The target is an MJ0042 family finger-like domain-containing protein from Micromonosporaceae, possibly just one domain of it.

Target sequence: MPPDMRLRCTVCGQDYLAPYRNTVNGERFLLCAECDSVWLPGDDTSRPSGHSLSTVFAGHQFRPDEGDWDLIEPVPDGG

Starting antibody Fv, numbered sequentially along each chain: VH: EVQLQQSGPELVKPGASVKMSCKASGYTLTNNVFHWVKQKPGQGLEWIGYIIVDFDITKYNEKFKGKATLTSDKSSSTAYMELSSLASEDSAVYYCARRYDPLALAYWGQGTLVTVSA VL: NIMMTQSPSSLAVSAGEKVTMSCKSSQSVLDALGIDDKLAWYQQKPGQSPKLLIYWASDRYSGVPDRFTGSGSGTDFTLTISSVQAEDLAVYYCHQFRRVYTFGGGTKLEIK

Predicted structure:
């Protein structure tokens, strides 16, 4: 069998990390959709994250019907 | 093998609070996440929430916010759930459970029966 | 919330018969990578805690007999017991763990 190439969340262990993009500044990051932990570019995914969606957007002025998840989008897997 | 031992049954009066425990033993080195599930007599299963012991992070089903409070003691590998302002609808068996990460809830305690009686 | 609907609510069969039960979700339970359906099946025998049977829609948990087969994807899932045994008397629950956990209402299996 081929080895599992997916990265597990090192905060909760309950899900795999998936790539997302910050739609405010265009930057990509890895996210655990279970616990909202975030790994920014250059972060070591083998270590627990010091970031979450709430910390990434802590200084953002939200519209009344807007939350953290409205400000991100999945990055398609591909070349 | 991971085993979850829950505290014994509780008979309580309406308006009171109860705190139950779930102690893990025999686990491998993984993140300590304890889930809690409610089952009323003769009824289905309802997820309450979880606590990530290593980081003291909680997540709740909205229905149980204000009713359930999840805490933990990392040194004893024990999770706690407190139910407040007890009413007849809170009479149930309460399970603790853990995922075999990242699969599904593979490990279940034996349940704690809570009976709310006037 | 992702609603989980199981059918039938109950059924009775003779030992050795094939049983099929359905679980439908109100939204896809496929993960963000598009690889695994976050869908599990549990067996709860009378007076016992639930036991994990199937995870990721179709993978049998350790020690689960091969007569239990999970199938389906996306929103439509099936648990099949190819030759029911007396010890399979239980309620069977499906469970989504894609986002905020929800369980189906259960399918009660009785042996005639």

The structures and all effects on binding are computational predictions, informed guesses rather than measured results.

The first trial models heavy R99->P in CDR-H3, and the change appears to impair binding. The arginine lies against target Q14 and hydrogen-bonds to its backbone. Proline has neither the reach nor a donor for that bond, and it restricts the loop's backbone. The model cannot place this variant with confidence, so these are only likely causes. The starting design remains the template.

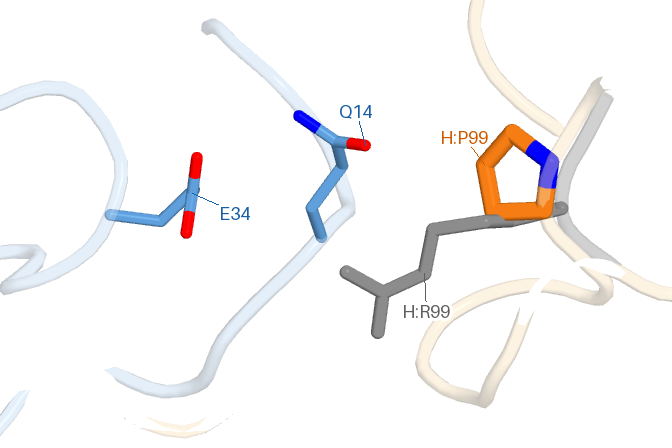
Heavy R99->P with target Q14 and E34, showing the old side chain in gray, the new one in orange and the target's residues in blue. The close-ups each come from a single predicted structure, whose polar contacts are dashed; the discussion ignores those that don't recur across predictions.

With light D36->E in CDR-L1, the binder should hold the target about as avidly as the template does. The aspartate forms a salt bridge with target R6, and glutamate keeps it despite being a methylene longer. Elsewhere, light R98 gains a hydrogen bond to target Y20, with no evident net benefit. The position seems to allow some latitude in length while the charge is preserved. The template stays as it is.

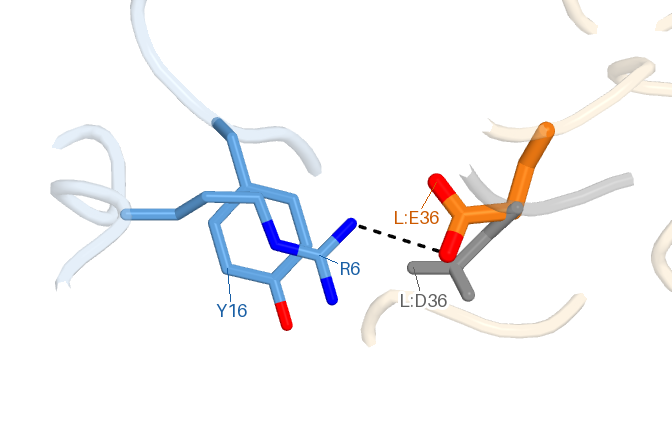
Light D36->E with target R6 and Y16.

Heavy N31->G, in CDR-H1, looks like an upgrade in predicted binding. The asparagine rests on target C12, whereas glycine only grazes V11 and C12. The gain shows up next door, where heavy T30 now settles against target T10 and G13. Removing the side chain, and freeing the backbone as glycine does, may let the loop fit more closely around this stretch of the target. The change is carried forward into the template.

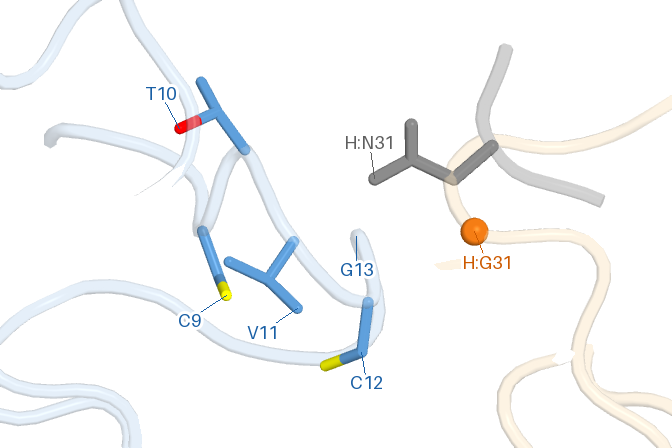
Heavy N31->G with the target segment from C9 to G13.

Under light F97->R, in CDR-L3, the interaction is predicted to be disfavored. The phenylalanine only brushes target E34, and the arginine is just as marginal near Q14 and D15, finding no salt bridge. Heavy D101 gains one with target R8 but comes away from G13 and Q14, and heavy T30 leaves T10. Perhaps the ring supports the neighboring loops in a way a flexible, charged side chain cannot. The phenylalanine stays.

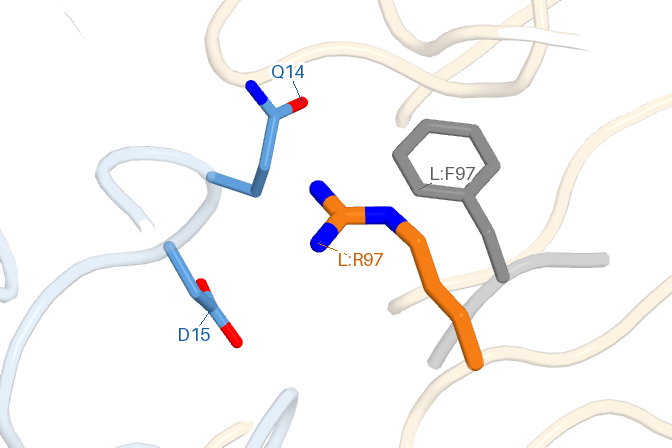
Light F97->R with target Q14 and D15.

The computed effect of heavy D101->Y, in CDR-H3, is strongly favorable. The aspartate lies against target G13 and Q14. Tyrosine spreads across R8, Q14, D15 and Y16, and its backbone hydrogen-bonds to that of G13. The surroundings adjust too: heavy P102 gives up target R8 and Y16, light L33 moves from target A18 to Y16, and light D31 now both touches Y16 and hydrogen-bonds to it. A broad aromatic ring probably suits this patch because it can cover the flat and aliphatic parts of several polar side chains at once. This variant becomes the template.

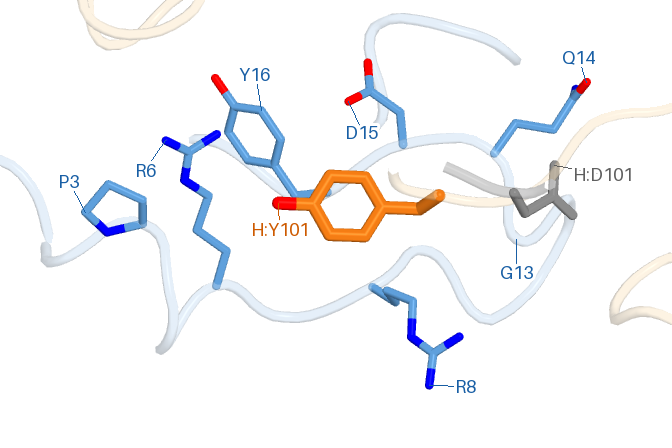
Heavy D101->Y with target P3, R6, R8 and G13 through Y16.

Consider light K38->N in CDR-L1, which lowers the predicted affinity sharply. In the template the lysine makes a salt bridge with target D15. Asparagine is shorter and neutral, so it cannot supply that pairing. No reliable bound arrangement emerges for the variant, which leaves the lost bridge a plausible explanation only. The lysine is retained.

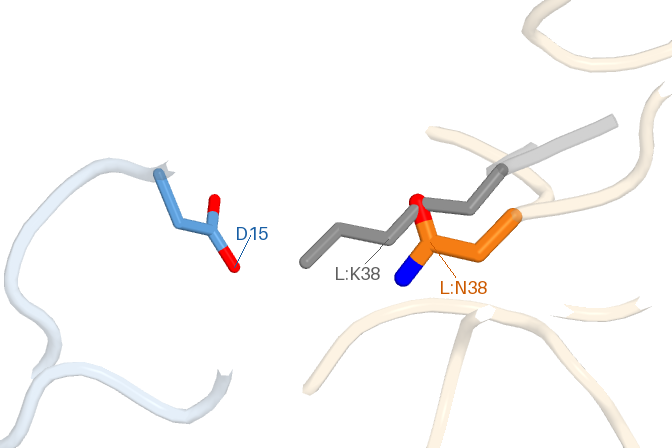
Light K38->N with target D15.

The next trial models heavy I57->D in CDR-H2, and it appears to weaken binding. The isoleucine makes only glancing contact with target V11, and the aspartate has no consistent contact at all. Heavy T30 also loses target T10. So small a direct contact explains little, though a carboxylate is presumably a poor neighbor for a nonpolar valine. The template is unchanged.

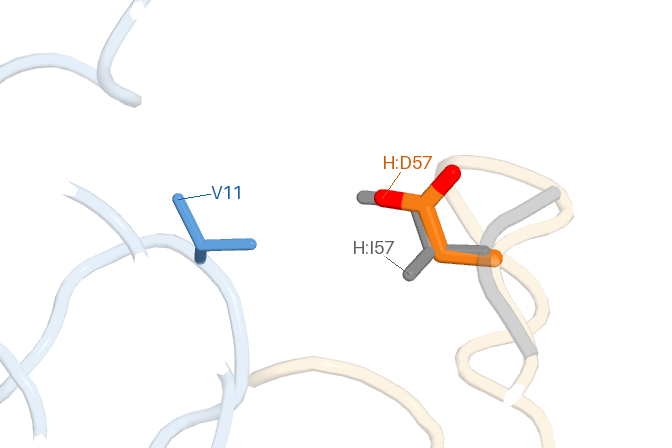
Heavy I57->D with target V11.

The binder with heavy Y101->P should bind less avidly than the template. Of the tyrosine's broad footprint, proline keeps only target Q14, and the backbone bond to G13 is gone. The binder shifts on the target: heavy H35 trades its hydrogen bond to Q14 for one to E34, heavy P102 returns to Y16, heavy K59 pairs with target D36, and heavy T30 leaves T10 and G13. As with the original aspartate, a small side chain seems unable to cover this surface, and proline also lacks a backbone NH. The tyrosine stays.

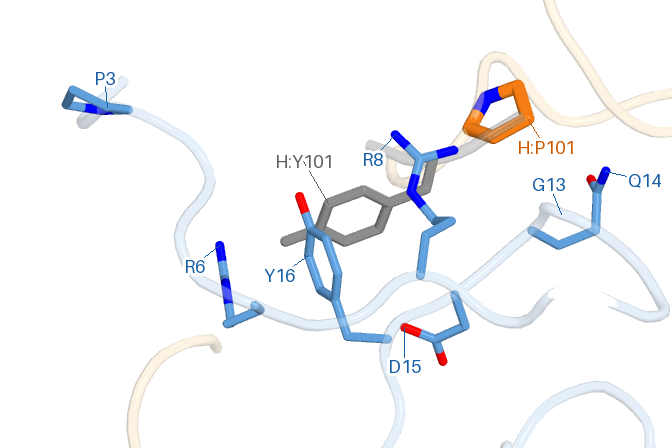
Heavy Y101->P with target P3, R6, R8 and G13 through Y16.

Heavy F55->L, in CDR-H2, looks like a major downgrade in the prediction. The phenylalanine lies against both target V11 and P48, while leucine just skims V11. Heavy T30 loses target T10 and G13, and heavy V33 loses Q14. A new salt bridge from heavy K59 to target D36 and a backbone hydrogen bond from heavy Y101 to Q14 do not compensate. Hydrophobicity alone is apparently insufficient here, and the ring's length and flat face are probably what span the valine and the proline. The change is dropped.

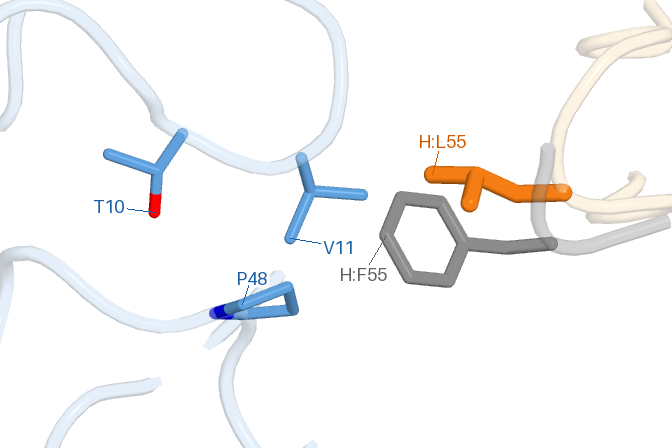
Heavy F55->L with target T10, V11 and P48.

Under heavy Y100->S, in CDR-H3, the modeled interaction is strongly disfavored. This tyrosine touches target G13 and Q14 only lightly, and serine makes no lasting contact. Heavy T30 comes off target T10 and G13, and heavy Y50 no longer rests on E34, although heavy I52, heavy K59 and light R98 find new partners in target V11, D36 and Y20, respectively. The penalty is out of proportion to the direct contact, suggesting that the ring braces the loop between heavy R99 and Y101. The template keeps its tyrosine.

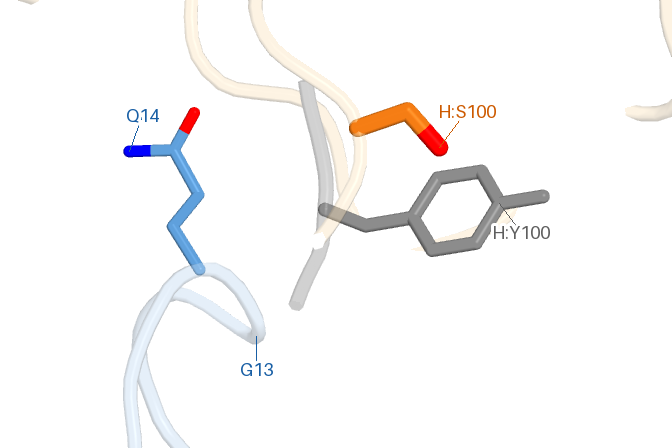
Heavy Y100->S with target G13 and Q14.

The predicted effect of light D31->W, in CDR-L1, is severely detrimental. The aspartate forms a salt bridge with target R6 and sits against Y16, to which it also hydrogen-bonds. Tryptophan still lies against both residues but makes neither polar interaction. Light L33 moves from target Y16 to P19, heavy Y101 loses D15, and heavy T30 loses G13. This site seems to need a compact carboxylate, and the bulky indole may also push its neighbors out of place. The aspartate stays.

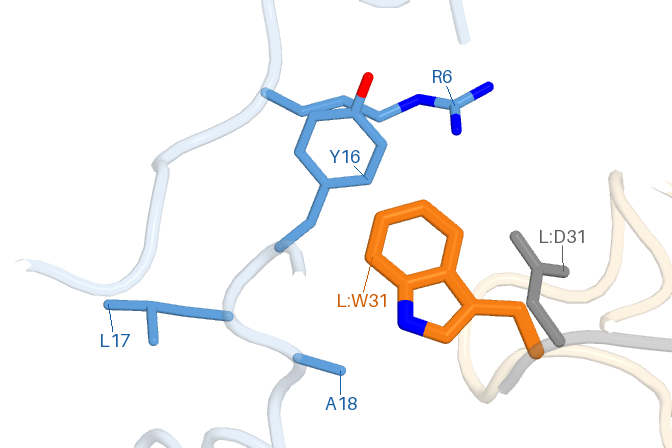
Light D31->W with target R6, Y16, L17 and A18.

Consider heavy R99->Y, for which the computed affinity falls far below the template's. By now the arginine makes a salt bridge with target E34 as well as its contacts with Q14. Tyrosine preserves the packing on Q14 and the hydrogen bond to its backbone, but not the bridge. Heavy Y101 also loses its backbone bond to target G13, and heavy T30 leaves T10 and G13. New hydrogen bonds from heavy Y50, heavy Y101 and light K38 fail to make up the difference. With the proline result, this suggests that the position needs arginine's combination of reach, flexibility and charge. The arginine is kept.

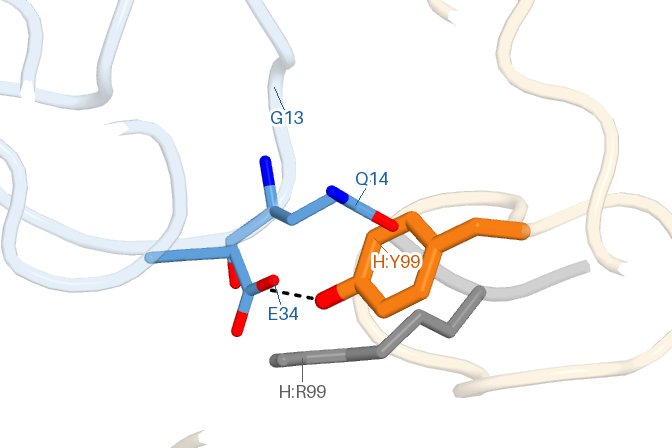
Heavy R99->Y with target G13, Q14 and E34.

What is modeled next is light K38->Y, and it appears to reduce binding. Tyrosine reaches target D15, lying against it and making a hydrogen bond in place of the salt bridge. Light A32 also picks up target P74, and light D36 picks up target M1. A neutral donor seems to be only a partial substitute for a charged partner, which would fit a milder penalty than asparagine's. The template is unchanged.

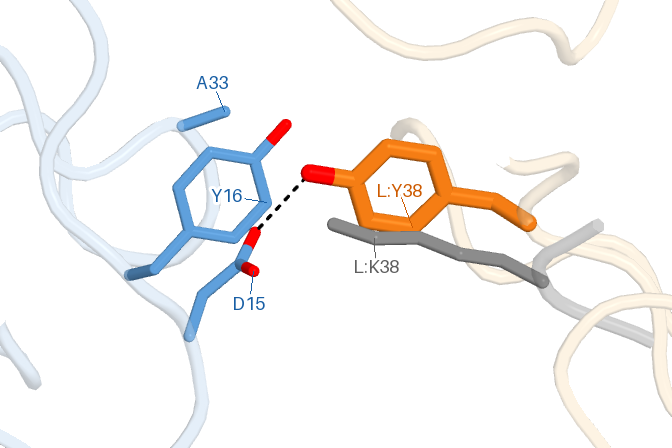
Light K38->Y with target D15, Y16 and A33.

With light D36->N, the binder is expected to bind less avidly than the template. Asparagine is nearly the same size as aspartate, yet the salt bridge to target R6 disappears, leaving only faint contact with P3 and Y16. Heavy Y50 also stops packing against target E34. Since glutamate was tolerated earlier, charge seems to matter more here than exact shape. The aspartate remains.

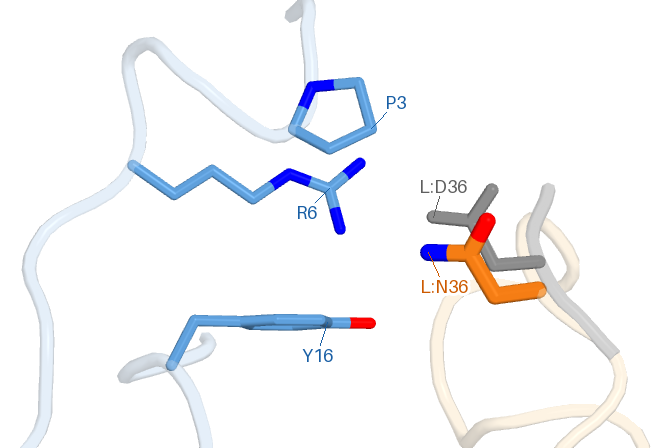
Light D36->N with target P3, R6 and Y16.

Light K38->R looks like a downgrade in modeled binding. Arginine keeps the salt bridge with target D15, but it also brings its positive charge close to target R6. Repulsion there is the likely cost. Lysine apparently does what none of the three replacements can, pairing its charge with D15 while staying clear of R6, and it stays in the template.

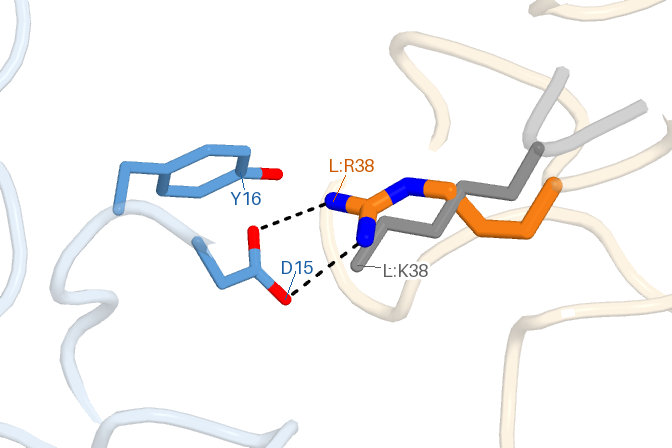
Light K38->R with target D15 and Y16.

The best design overall carries heavy N31->G and heavy D101->Y. It is predicted to bind far better than the starting design, with moderate confidence in the modeled interface.

Final sequence: VH: EVQLQQSGPELVKPGASVKMSCKASGYTLTGNVFHWVKQKPGQGLEWIGYIIVDFDITKYNEKFKGKATLTSDKSSSTAYMELSSLASEDSAVYYCARRYYPLALAYWGQGTLVTVSA VL: NIMMTQSPSSLAVSAGEKVTMSCKSSQSVLDALGIDDKLAWYQQKPGQSPKLLIYWASDRYSGVPDRFTGSGSGTDFTLTISSVQAEDLAVYYCHQFRRVYTFGGGTKLEIK

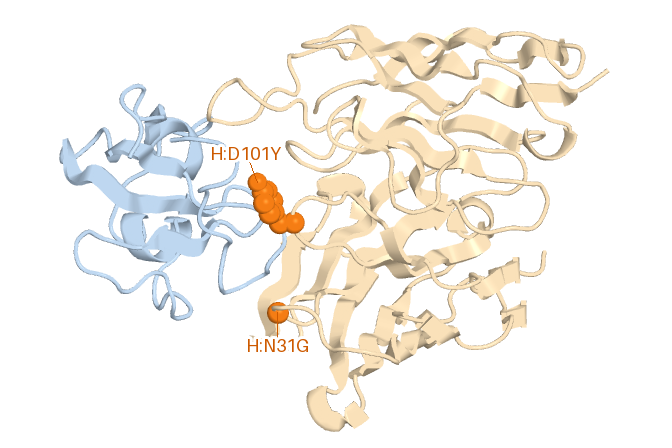
The whole final complex, with the target in pale blue, the binder in pale orange and the side chains that differ from the start as orange spheres.

The predictions favor a binder that fits closely along the target from T10 to Y16 and matches the charges on R6, D15 and E34. On the heavy chain, they favor tyrosine at 101 to cover target R8 and Q14 through Y16, phenylalanine at 55 to span V11 and P48, and arginine at 99 to engage Q14 and E34. Glycine at heavy 31 appears to let heavy T30 approach the target. Heavy V33, H35, Y50, I52 and K59, together with light Y101, complete the contacts around target C12, Q14 and E34, though none of them was varied.

On the light chain, the predictions favor acids facing target R6, with aspartate at 31 and either aspartate or glutamate at 36, and lysine at 38 for target D15. They argue against neutralizing these salt bridges, bringing a positive charge near target R6, shrinking the heavy-chain aromatics, or putting proline at heavy 99 or 101. They also caution against treating a residue as dispensable because it hardly meets the target: heavy I57, heavy Y100 and light F97 all fare better in the model than the polar or charged replacements tried.